The surface this nanobody covers is made mostly of loops, where exposed backbone runs between methionines and small polar side chains, with an aspartate nearby. It belongs to a protein phosphatase 1 regulatory subunit 27-like protein from Enteropneusta.

Target sequence: MGKQKEYRSNPNKRRRVRVVPEWKEKGLPPPDEYYDVTNKKQDYGDVDQEKALELINAVRESDMLGVRRLVRAGARINCPMDGGWTALHHAAVGGQLDIVRYLVIRGADKTMMTNDAKLAVDLVNDNYTEITELLR

Starting nanobody: QVQLQESGGGLVQPGGSLRLSCAASGDVSSIKRMGWYRQSPGKQRELVATINSSGLKGHVYSVKGRFTISRENAKNAWYLQMNSLKPEDTGVYYCHALLFSGAESWGQGTQVTVSS

Modelled complex:
């Protein structure tokens, strides 16, 4: 099990949950530094991006109810965030068997790599044999 | 000691396809993981896709559903099938081997240009 505080070291900022960033509200272009893992710009106003971040934060907090709610509300399970990490990567490193199982059942892509070429299975502690088998 | 030789690059229109090949010679059984990396002008070399010795495949998000890495054991060859190509895929593509010893080997690179 990873500690929740450690996995929240760089979580979403606690903002007033507005889905309209300032640049979009003012009709400005997206900030230049907003790139996906391929250096392609991303639209900050995409509701899918916000739900994906919330999903990852719920995984990092071991919040299974939140994970279920967000996935049912259409969170993009495979959307990577900082460092190319998906929700499945975070669940794997945290040793969170129930969350891993749920994400896989709901379509998490076991072949997604982080920017450091890590599959979710590569992040599983050796002691979590059931998680390893799910992610093979 | 492993030597890698890429081929299959070229000029293609957006939406087109290419297949890159990587031929390996030397101690091929020592390869833990093969990968494809790419480098766009002015950018650092970045990971694209991998396949390990047990056949587990990986890819980065930007190529999901478009690129597929594969291996042909009889020829000691690895391939990157690139479909639905975009101008952003332009760059030099490198074959990379990570050995069980921790040593790495790189090919010379093959140019892929996606332009209308």
């Amino acid at each position: 099990m990873g500690k929740q505080k450690e996995y929240r070291s760089n979580p979403n900022k606690r903002r007033r949950v507005r889905v309209v960033p300032e640049w979009k509200e003012k009709g400005l272009p997206p900030p230049d530094e907003y790139y996906d893992v391929t250096n392609k710009k991303q639209d900050y106003g995409d509701v899918d991006q916000e739900k994906a971040l919330e999903l990852i934060n719920a995984v990092r907090e071991s919040d299974m109810l939140g994970v279920r709610r967000l996935v049912r509300a259409g969170a993009r399970i495979n959307c990577p965030m900082d460092g190319g990490w998906t929700a499945l990567h975070h669940a794997a490193v945290g040793g969170q068997l129930d969350i891993v199982r749920y994400l896989v059942i709901r379509g998490a892509d076991k072949t997604m790599m982080t920017n450091d070429a890590k599959l979710a299975v590569d992040l599983v502690n050796d002691n979590y044999t059931e998680i390893t088998e799910l992610l093979r | 000691q492993v030597q890698l030789q890429e081929s299959g690059g070229g000029l293609v229109q957006p939406g087109g396809s290419l297949r890159l090949s990587c031929a390996a010679s030397g101690d091929v059984s020592s390869i833990k993981r093969m990968g494809w990396y790419r480098q766009s002008p002015g950018k650092q070399r970045e990971l694209v896709a991998t396949i390990n010795s047990s056949g587990l495949k990986g890819h980065v998000y930007s190529v999901k559903g478009r690129f597929t890495i594969s291996r042909e054991n009889a020829k000691n060859a690895w391939y990157l099938q690139m479909n639905s190509l975009k101008p952003e895929d332009t760059g030099v593509y490198y074959c990379h081997a990570l050995l069980f010893s921790g040593a790495e080997s790189w090919g010379q690179g093959t140019q892929v240009t996606v332009s209308s």

Residues are numbered sequentially along each chain, without an antibody numbering scheme. All structures and binding effects here come from computation, not measurement.

At the outset, the binder's H59, in CDR2, forms backbone-to-backbone hydrogen bonds with target T111 and M113. Binder T50 rests on M113, as does framework residue L47, which also meets target A117. Further along the framework, Y61 lies against target P80 and M112, and K64 forms a salt bridge with target D109. Mutations are always in the binder, and each variant is built on and compared with the current lead, initially this starting design.

Should T50G/G58K be made, recognition of the target is predicted to deteriorate sharply. In CDR2, T50 gives up the side chain that rests on target M113, while a long lysine replaces a glycine grazing target T111, M113 and L119. No reliable binding arrangement emerges, and either mutation could be responsible.

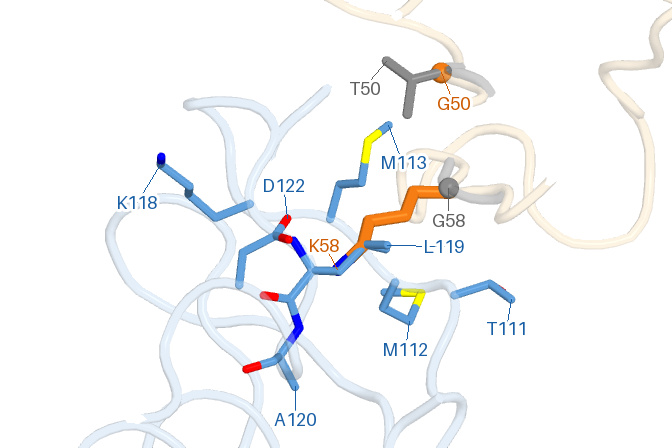
T50G/G58K laid onto the lead's pose near target T111, M113 and L119, with old side chains gray, new ones orange and target residues blue. These views use one predicted model apiece and draw its polar contacts as dashes; the text counts only contacts that most of the models share.

Grafting R33E/G58R onto the current lead greatly loosens its predicted grip. The pair reverses a CDR1 charge at the edge of target A117 and puts a bulky cation at position 58. The binder cannot be placed with confidence, and the two effects cannot be separated.

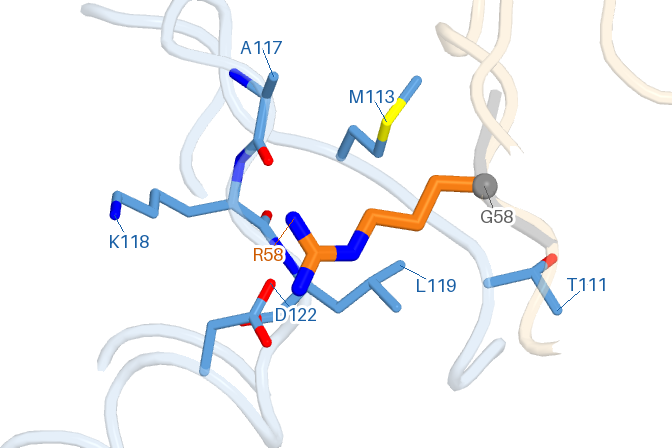
G58R superimposed on the lead's pose beside target T111, M113 and L119.

Taken alone, the H59I variant is expected to bind more tightly than the current lead. Isoleucine gives up histidine's additional hydrogen bonds to target D109 and T111 and its packing on M112, but keeps the backbone pairing and still rests on T111. Its β-branched side chain favors an extended backbone, which may steady that pairing. H59I is carried forward.

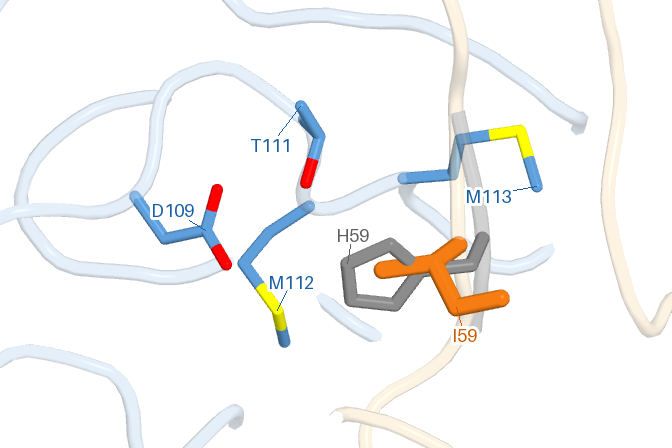
H59I with target D109, T111, M112 and M113.

When L56K is introduced, modelled binding is severely weakened. This CDR2 leucine only brushes target L119, V121 and R136, yet with lysine no convincing complex forms. A positive charge plausibly sits poorly beside two hydrocarbon side chains and an arginine.

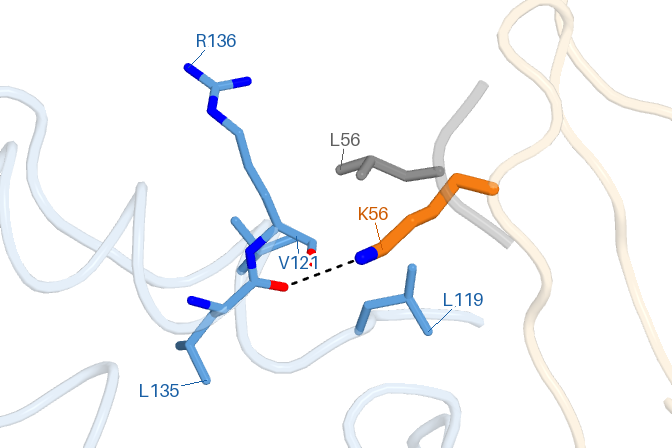
L56K near target L119, V121 and R136.

I59L is likely, by prediction, to be highly detrimental to binding. Isoleucine packs on target T111 while its backbone pairs with T111 and M113, but its isomer yields no dependable arrangement. Hydrophobicity alone is evidently insufficient. The position of the branch may matter, although histidine also maintains the pairing without a β-branch.

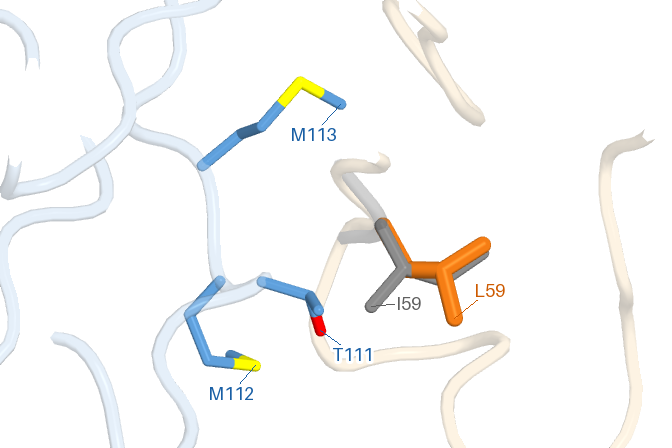
I59L overlaid on the lead's pose at target T111, M112 and M113.

Should R33Y be made, computed recognition falls off steeply. The arginine scarcely reaches target A117, yet tyrosine leaves the binder without a well-defined placement. So slight a contact does not explain the loss.

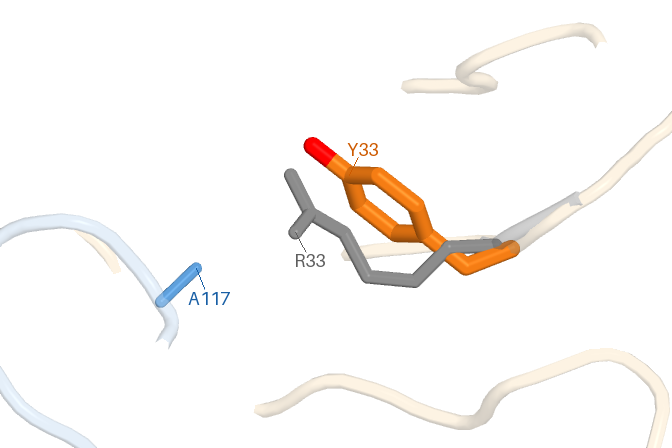
R33Y set onto the lead's pose beside target A117.

Grafting N52R/L99F onto the current lead greatly improves its predicted grip. N52, in CDR2, has no lasting contact, whereas arginine lies against target L119 and forms a salt bridge with D122 in a target helix. Its hydrocarbon stem and charged tip suit these adjacent partners. Position 99, in CDR3, makes no consistent contact before or after. Arginine is thus the likelier source of the gain, though neither mutation is tested alone. Both join H59I in the current lead.

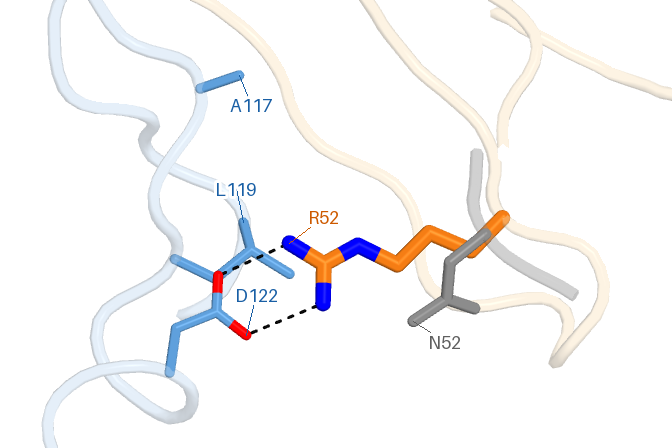
N52R with target A117, L119 and D122.

Taken alone, the R33W/G58W variant is expected to bind far less tightly than the current lead. Two large indole rings replace residues that only skim the target, at A117 and around M113, and no credible complex results. Crowding is plausible, but cannot be assigned to either site.

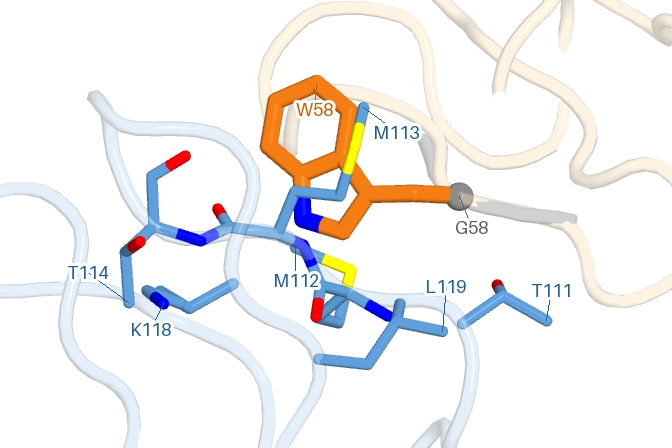
G58W laid onto the lead's pose among target T111, M112, M113 and L119.

When G58P is introduced, predicted binding is drastically weakened. The light contact with target T111, M113 and L119 gives way to an uncertain placement. Proline restricts the backbone immediately before I59 and may disturb its pairing with the target.

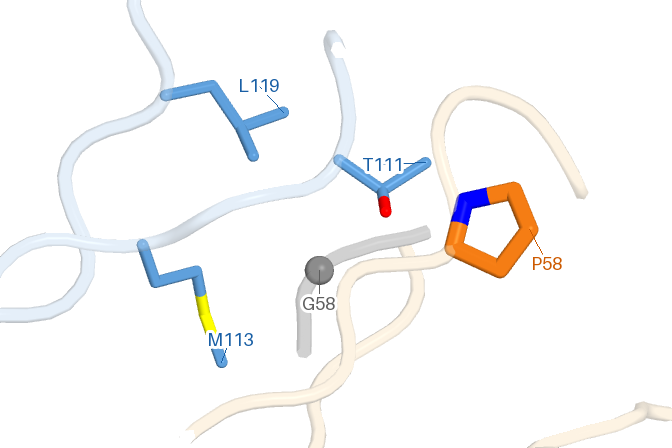
G58P superimposed on the lead's pose near target T111, M113 and L119.

L56N/G58D is predicted to be strongly detrimental to binding. L56, which in the current lead packs against target L119, becomes polar, while position 58 acquires a carboxylate close to that same leucine and M113. Either could suit this nonpolar patch badly, and the binder finds no settled position.

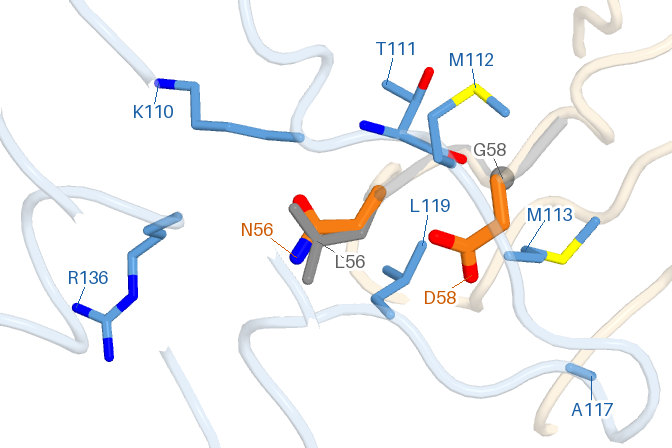
L56N/G58D overlaid on the lead's pose near target T111, M113, L119 and R136.

Should G58I be made, modelled recognition deteriorates greatly. A hydrophobic side chain might seem to suit target M113 and L119, but again no trustworthy complex appears. The difficulty may be lack of room, or a need for a backbone shape that glycine adopts most easily.

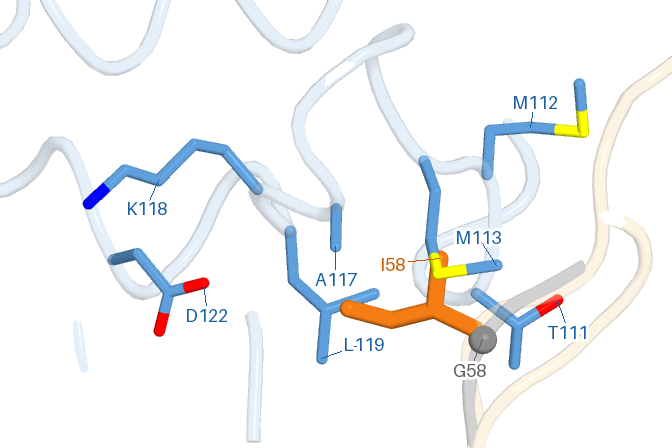
G58I set onto the lead's pose among target T111, M113 and L119.

Grafting R33I/I59H onto the current lead substantially loosens its computed grip. Position 33 loses its faint touch on target A117. Histidine keeps the backbone pairing and restores hydrogen bonds to target D109 and T111, but binder Y61 no longer packs on target C79, nor K64 on D109. The result agrees with the earlier preference for I59, though R33I may contribute.

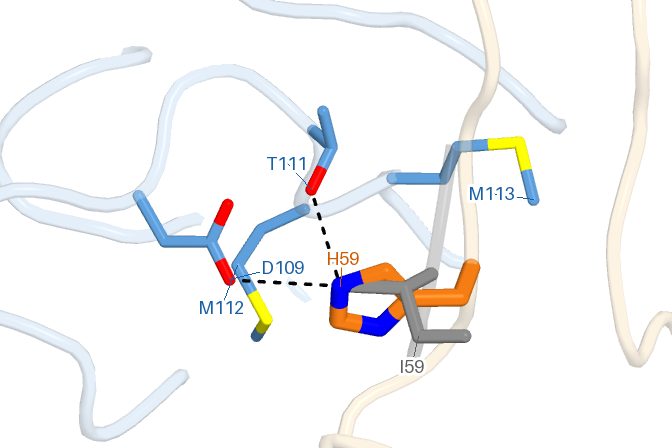
I59H, from the R33I/I59H variant, with target D109, T111, M112 and M113.

Taken alone, the G58N variant is predicted to bind much less tightly than the current lead. Asparagine is modest in size and can often mimic glycine's backbone angles, yet it gives no reliable fit beside target T111, M113 and L119. Together with proline and isoleucine, this suggests that the site has little room for a side chain.

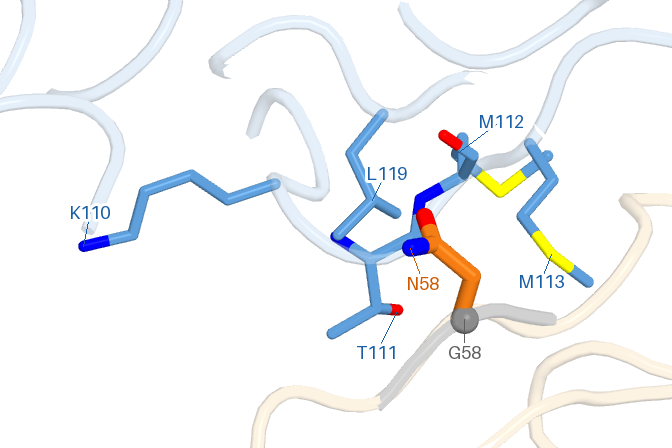
G58N laid onto the lead's pose near target T111, M113 and L119.

When R52Y is introduced, expected binding is greatly weakened. The packing on target L119 and the salt bridge to D122 dwindle to glancing contacts with those residues and A117. A rigid, neutral ring apparently cannot replace arginine's flexible reach and charge. Since F99 is still present, this supports a major role for R52.

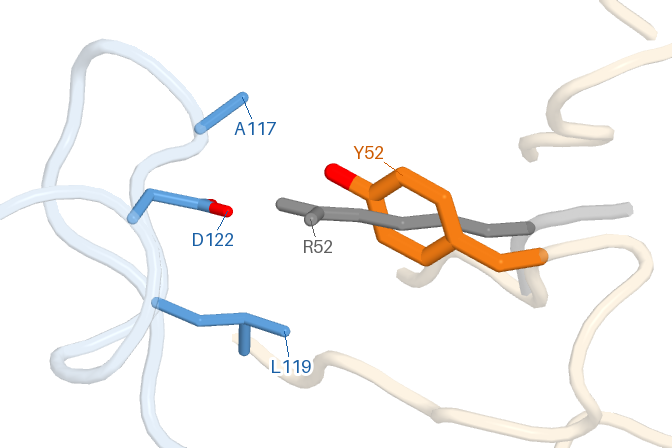
R52Y with target A117, L119 and D122.

R52Y/I59H is likely to be very detrimental to binding in the model. Here tyrosine does pack on target L119 and hydrogen-bonds to D122, while histidine keeps the backbone pairing and adds a hydrogen bond to T111. Binder R33 also bonds to the backbone of target A117. However, the salt bridge to D122 is gone, binder Y61 leaves target N78 and C79, and K64 stops packing on D109. The new hydrogen bonds seem not to repay those losses.

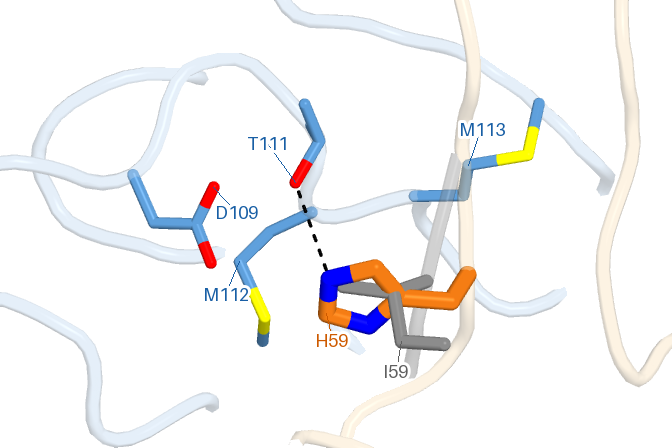
I59H, from the R52Y/I59H variant, beside target D109, T111, M112 and M113.

Should L56F be made, predicted recognition declines. Phenylalanine packs on target R136 instead of L119, and the binder shifts, bringing its Y61 against target Y44. The larger ring preserves a defined complex, unlike lysine, but appears to fit the site less well than leucine.

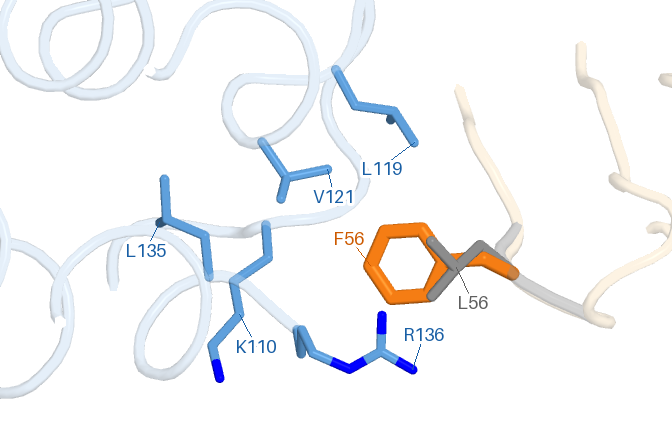
L56F near target L119, V121 and R136, with the previous binder laid onto the new pose.

The best design overall is therefore N52R/H59I/L99F. It is predicted to bind far better than the starting nanobody, with moderate confidence in the modelled interface.

Final nanobody: QVQLQESGGGLVQPGGSLRLSCAASGDVSSIKRMGWYRQSPGKQRELVATIRSSGLKGIVYSVKGRFTISRENAKNAWYLQMNSLKPEDTGVYYCHALFFSGAESWGQGTQVTVSS

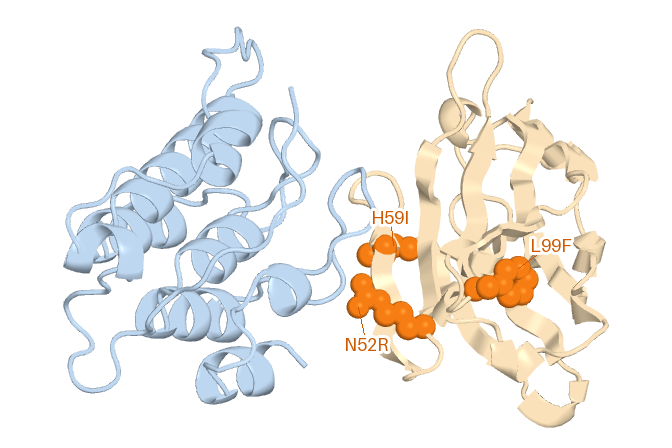
The final complex, with the target pale blue, the binder pale orange and the side chains that differ from the start as orange spheres.

For this target, the predictions favor a CDR2 that pairs its backbone with target T111 and M113 through position 59, where isoleucine does better than histidine and far better than leucine. They favor glycine just before it at 58, leucine at 56 against target L119, and arginine at 52, lying along L119 and reaching D122. Around this core, binder L47 and T50 cover target M113, Y61 spreads over target N78, C79, P80 and M112, and K64 pairs with target D109. The individual contributions of these supporting residues, and that of F99, remain untested.

The predictions argue against adding a side chain at 58, putting lysine or an aromatic ring at 56, or trading the charge at 52 for tyrosine. They also favor keeping R33, although its contacts do not reveal why. On this surface, a lightly touching residue can be hard to replace, and extra hydrogen bonds need not mean stronger predicted binding.